Scientist: Which surface does the binder cover? The target is an IrrE N-terminal-like domain-containing protein from Desulfofundulus, possibly just one domain of it, and the binder is a 63-residue minibinder.

Target: MMFDRILKTVKSLIEKHGLLHPREMAERCGLLVLEIPYRRLHGISFFFAGLRVIAVDSSLPPYRKNGTLFHEITHQILHPGMTRFFIETIPTKRPARYELEADLGGLIYALMWDKQGFEDSGYNVYRFAELYGFCRAAADLVISNLETRGSELLRIMGYEVPNPEDWVP

Starting binder: MTFDELWEFYLKNKDNMDAKEARRIKRAIVRRFVRYIFEELDLLDDESDEAIEKLVELILKYL

Here is the predicted structure of the unmutated complex.
Amino acid sequence: MMFDRILKTVKSLIEKHGLLHPREMAERCGLLVLEIPYRRLHGISFFFAGLRVIAVDSSLPPYRKNGTLFHEITHQILHPGMTRFFIETIPTKRPARYELEADLGGLIYALMWDKQGFEDSGYNVYRFAELYGFCRAAADLVISNLETRGSELLRIMGYEVPNPEDWVP
Amino acid sequence: MTFDELWEFYLKNKDNMDAKEARRIKRAIVRRFVRYIFEELDLLDDESDEAIEKLVELILKYL
């Protein structure tokens, strides 16, 4: 299933390199992160002259910049046979399914990396995803898996999980 | 000619030309590529030439 494949891939990345800040992880994955103060452009990625570039709007709030980085890192790791295609393809031509996968992987990574941010959101996956700019469909998939897997999924993501009954509001 | 072909042409010939001319050509290639990206995204009219040139200059630092 999509969720387990993406969860496993994100876990593997973090196990290999550590639970890094998304900018550091992007650089570790060979992505050159550039920031430019744009008016309409929020973020774009491309391949040119051997460089794999993420150009991010420098005026975005930190959460939105990090969300963009999480998204693009996820393209890099989820589709290793297609990573060059996603970077070389103009963003408006990327398949919608792969964009959802990138947001899902990004949300999973953000949940593992920013535990304080999730706590501050009241453990609300929709608020947390919105803060980073991830789509609702990605949040739906996380919520669906939390409902079916409960504390096991939270533990996999690195949360200390008390008695399952403590999660009932 | 694709941007990859144009870049390969530059790499093959840069050491056989004046250094000033080589830098001019390198910059022109990068600028043409960046403007192509912005044109494809329908951003050429919305973004300032200064912002586009900043991206060009940042890319050039790594080439």

Colleague: It covers a largely hydrophobic strand surface, including target L34, I36, I44, F46 and F48, and an adjoining stretch from Y38 to L41. Binder helices 2 and 3 supply most of the contacts. All structures and outcomes here are computed predictions, not laboratory measurements.

Scientist: What happens with R27Y and E47D in the binder?

Colleague: The calculation strongly disfavors them and finds no reliable pose. Binder R27 has no lasting target contact, but E47, in helix 3, hydrogen-bonds to the backbone of target R39, R40 and L41. The shorter aspartate may not reach, though the swaps are not separated.

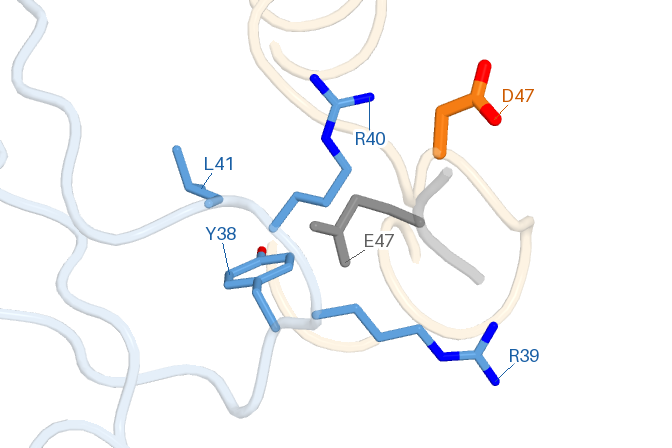
E47D near target Y38, R39, R40 and L41, overlaid on the earlier pose, with the old side chain gray, the new one orange and target residues blue. These views use one predicted model apiece and draw its polar contacts as dashes; the text goes by what most predictions agree on, which may be fewer bonds.

Scientist: How about F38Y, E40R and L43Y?

Colleague: This candidate is favored and becomes the current lead. Binder Y38 keeps its packing on target Y38 and L41, reaches I44, and hydrogen-bonds to target Y38. Binder position 40 gives up a salt bridge with target K93 and only grazes T89 to T92. In the loop, binder Y43 still touches target L41 but no longer R40. The added hydrogen bond may help, but no swap can be credited alone.

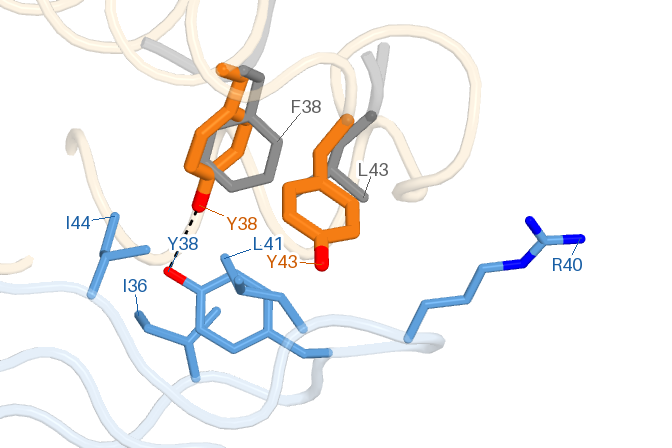
F38Y and L43Y beside target Y38, R40, L41 and I44.

Scientist: And F33N with E47D on that lead?

Colleague: They are heavily disfavored, with no dependable pose. Binder F33, in helix 2, rests on target F46 and F48, which a small polar asparagine would probably cover poorly. Shortening binder E47 may also contribute.

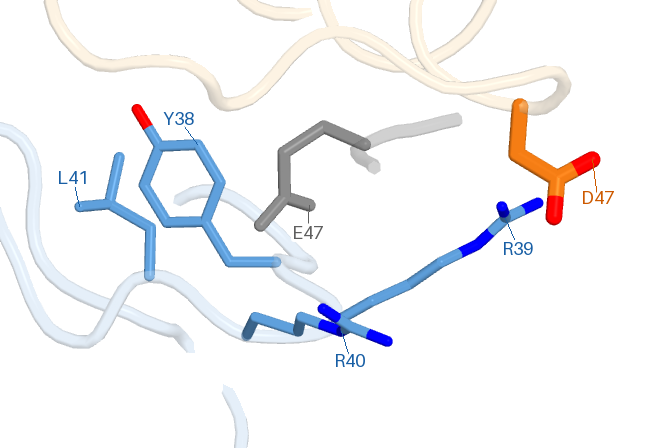
E47D overlaid on the earlier pose, near target Y38, R39, R40 and L41.

Scientist: What do S48Q and L55Y do in helix 3?

Colleague: The calculation disfavors them by a wide margin and cannot place the binder confidently. Binder S48 only brushes target R39, whereas L55 sits against I36 and F46. Tyrosine may be the wrong shape for that spot.

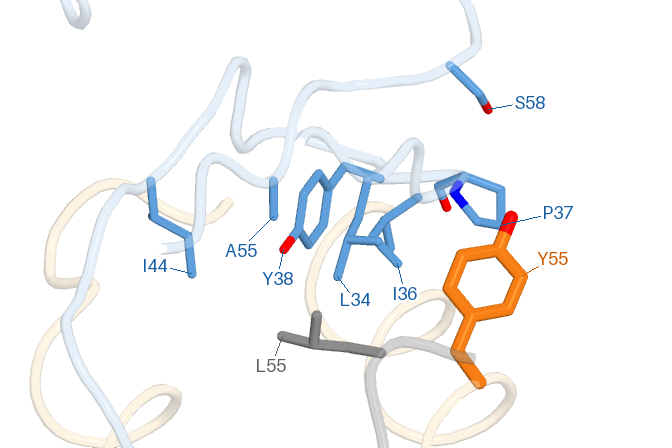
L55Y overlaid on the earlier pose, near target L34, I36, Y38 and I44.

Scientist: Suppose the swaps are F33W and A51Y.

Colleague: That pair is strongly disfavored, and the pose is uncertain. Binder F33 lies on target F46 and F48, and A51 on target Y38. Both swaps add bulk where the surfaces already meet, so crowding is plausible.

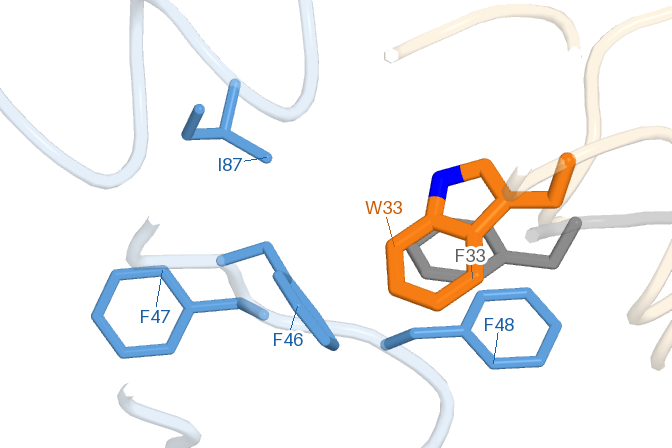
F33W beside target F46, F47, F48 and I87.

Scientist: What about D46Y and I59Y?

Colleague: They come out far less favored than the lead, with no trustworthy pose. Tyrosine cannot make the salt bridge from binder loop residue D46 to target R40. In helix 3, a ring may also fit poorly where binder I59 meets target F46.

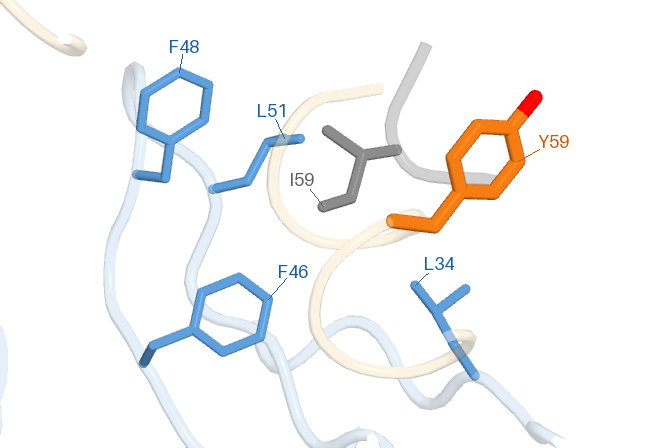
I59Y overlaid on the earlier pose, near target L34, F46, F48 and L51.

Scientist: How do I37L and Y38F fare in helix 2?

Colleague: The calculation favors them, and both carry forward. Binder I37 only skims target I44 and I87, while L37 settles against I44 and F46, perhaps because leucine branches farther from the backbone. Binder F38 keeps only its packing on target Y38, so the lost hydrogen bond appears dispensable. The binder loop also rearranges: D46 loses its salt bridge, while D42 and Y43 gain backbone hydrogen bonds to target R40 and Y38, respectively.

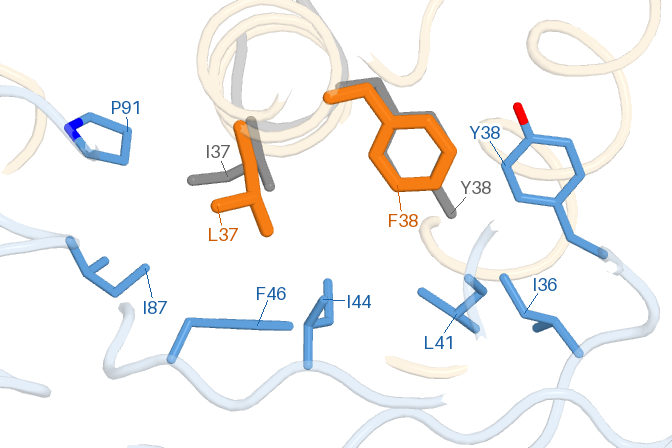
I37L and Y38F beside target Y38, L41, I44 and F46.

Scientist: What comes of D4A, R40L and Y62F?

Colleague: This candidate is sharply disfavored. The binder adopts another pose, where none of these positions holds a stable contact. In the lead, binder R40 lies against target I90 and P91, and Y62 against L32 and L51. Removing the charge of binder D4 near the similarly charged target E88 ought to help, so the contacts leave the cause unclear.

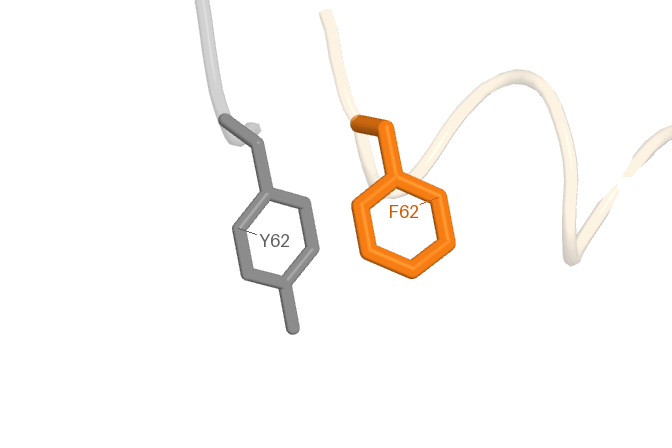
Y62F, with the old binder overlaid on the new pose and no target residue near enough to draw.

Scientist: And K54P with L55Y?

Colleague: Again the calculation strongly disfavors the pair, and no convincing pose emerges. Binder K54 contacts target I36 and P37, and L55 contacts L34 and I36. Proline lacks the backbone NH that a helix needs and may distort helix 3, on top of any misfit from tyrosine.

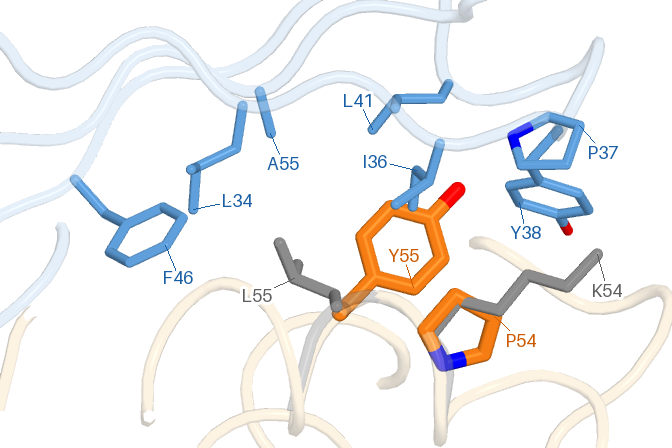
K54P and L55Y overlaid on the earlier pose, near target L34, I36, P37 and F46.

Scientist: What about I59H and Y62L, near the binder's C-terminus?

Colleague: They are disfavored by a large margin. The pose changes, and binder position 59 loses target F46 while position 62 loses L32 and L51. A polar histidine and a smaller leucine may cover this hydrophobic patch less well.

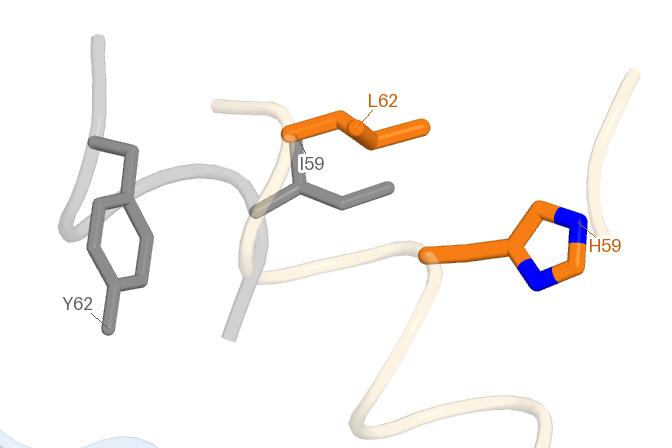
I59H and Y62L, with the old binder overlaid on the new pose and no target residue near enough to draw.

Scientist: How does the combination D4Y, L37Y and A51V do?

Colleague: It is heavily disfavored, with no reliable placement. Binder D4 sits near target E88, L37 against I44 and F46, and A51 against Y38. Larger side chains may crowd either of the latter two sites.

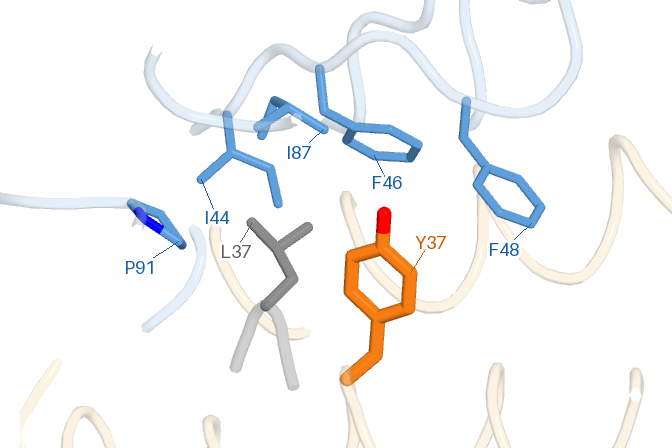
L37Y overlaid on the earlier pose, near target I44, F46, I87 and P91.

Scientist: What if F33N is paired with Y62E?

Colleague: The calculation strongly disfavors that too. Binder N33 keeps target F48 but loses F46 and I87. Binder E62 still touches target L32 and L51, but puts a charge against nonpolar side chains. Either could be costly.

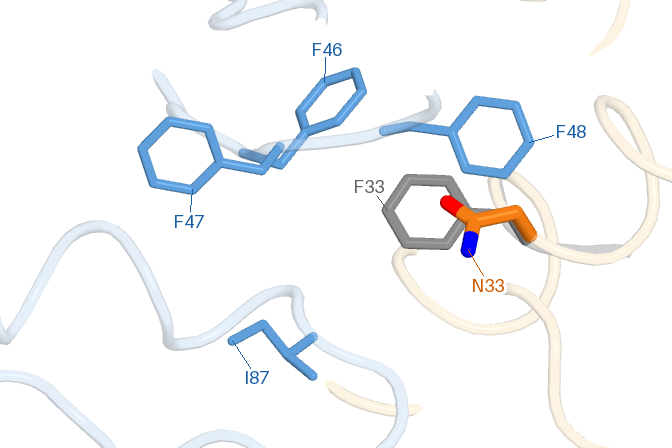
F33N beside target F46, F47, F48 and I87.

Scientist: And D4S, L37F and L41A?

Colleague: Together they are far less favored. Binder S4 just grazes target I87 and E88. Binder F37 touches target F46 and P91 but not I44, and A41 loses I44 as well. Uncovering that isoleucine may be the main cost.

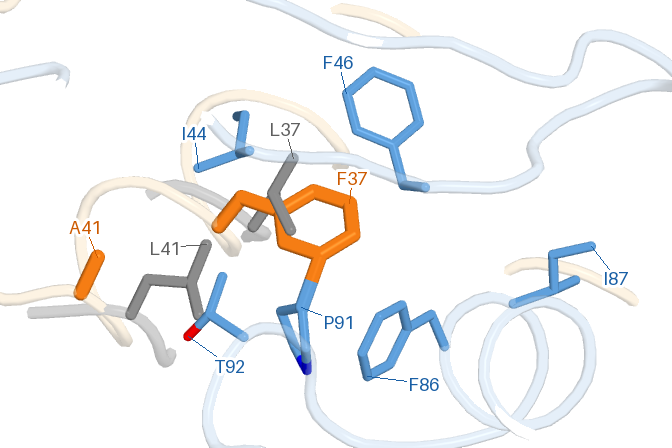
L37F and L41A beside target I44, F46, I87 and P91.

Scientist: What do V30T and Y43L do?

Colleague: They are favored by the calculation, giving a new lead. Binder T30, in helix 2, touches target F48 just as the similarly shaped valine does. Binder L43 keeps a backbone hydrogen bond to target Y38 and packs on R40 and L41, giving up tyrosine's other contacts. Binder I29 and I59 now reach target F48, and L44 gains a backbone hydrogen bond to target R40. The gain may come from this resettling.

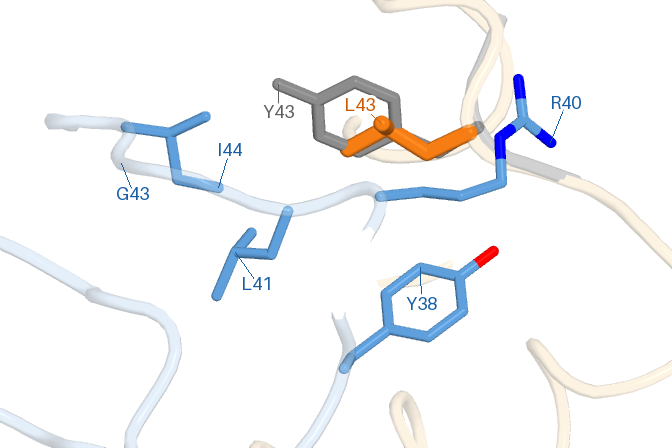
Y43L beside target Y38, R40, L41 and I44.

Scientist: How about D42E, L43D and L55I?

Colleague: The calculation disfavors them strongly, and the binder shifts pose. Binder positions 42 and 43 lose their hold on target Y38, R40 and L41, while position 55 moves from the strands to target L41 and I87. Aspartate probably cannot replace leucine's packing in the loop, and isoleucine's branching may not suit position 55.

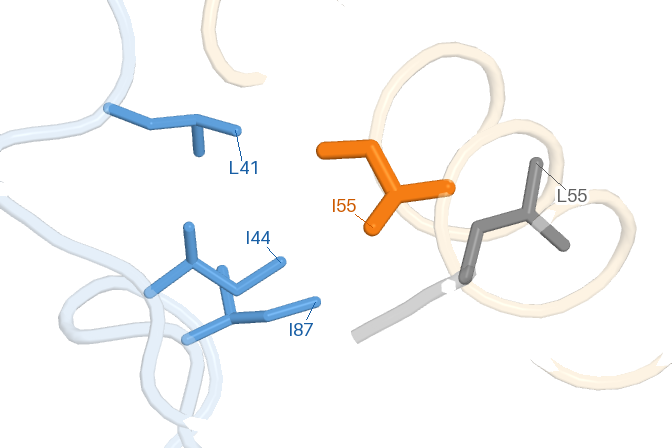
L55I near target L41, I44 and I87, with the old binder overlaid on the new pose.

Scientist: And K54E with I59F?

Colleague: That candidate is disfavored by a wide margin. Binder E54 hardly reaches target P37, where lysine packs. Binder F59 keeps target F46 and gains L34 and V53 but loses F48. Farther away, binder L37 loses target I44, and D42 and L44 lose their backbone hydrogen bonds to target R40. The ring may tilt the binder, trading established contacts for new ones.

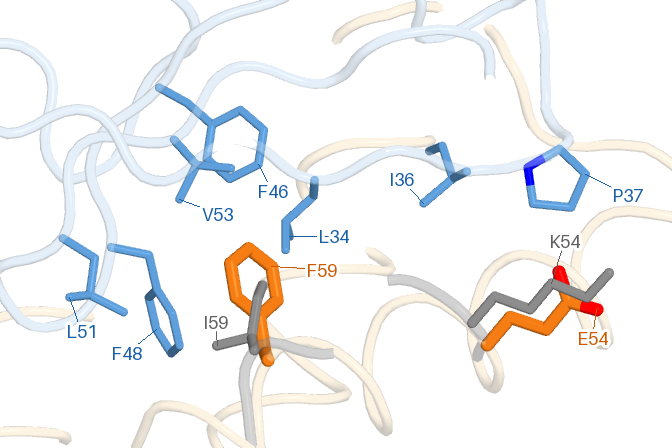
K54E and I59F beside target L34, P37, F46, F48 and V53.

Scientist: Which design is best overall?

Colleague: The lead from V30T and Y43L, which the calculation favors far above the start and models with a confident interface. Binder positions 38 and 43 have reverted, so the net swaps are V30T, I37L and E40R.

Final binder: MTFDELWEFYLKNKDNMDAKEARRIKRAITRRFVRYLFERLDLLDDESDEAIEKLVELILKYL

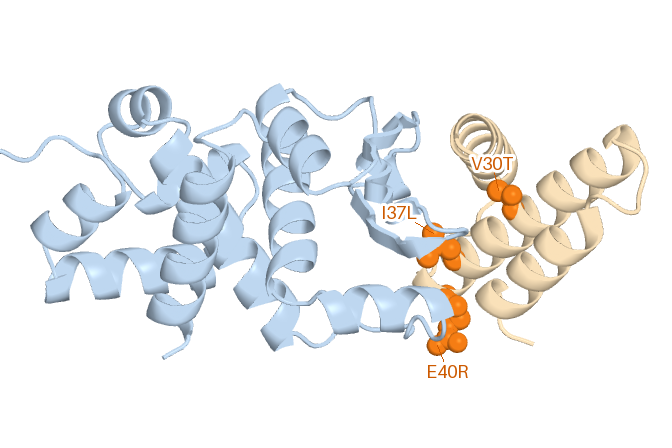
The final complex, with the target pale blue, the binder pale orange and side chains that differ from the start as orange spheres.

Scientist: So what does this target want from a binder?

Colleague: The predictions favor closely fitted hydrophobic side chains. In binder helix 2, F33 covers target F46 and F48, while L37 and L41 cover I44 and I90. In helix 3, the aliphatic L55 and I59 share target L34, I36, F46 and F48, and the aromatic Y62 covers L32 and L51. Binder F38 and the small A51 meet target Y38. The binder loop supplies L43 for packing, backbone hydrogen bonds to target Y38 and R40, and a salt bridge from D45 to target R40.

The predictions argue against rings at binder positions 37, 55 and 59, more bulk at 51, asparagine or tryptophan at 33, acids at 43 and 62, and proline in helix 3. They also disfavor both candidates with E47D, although binder E47 is not among the final contacts. Every swap comes with others, so these preferences are inferred from combinations.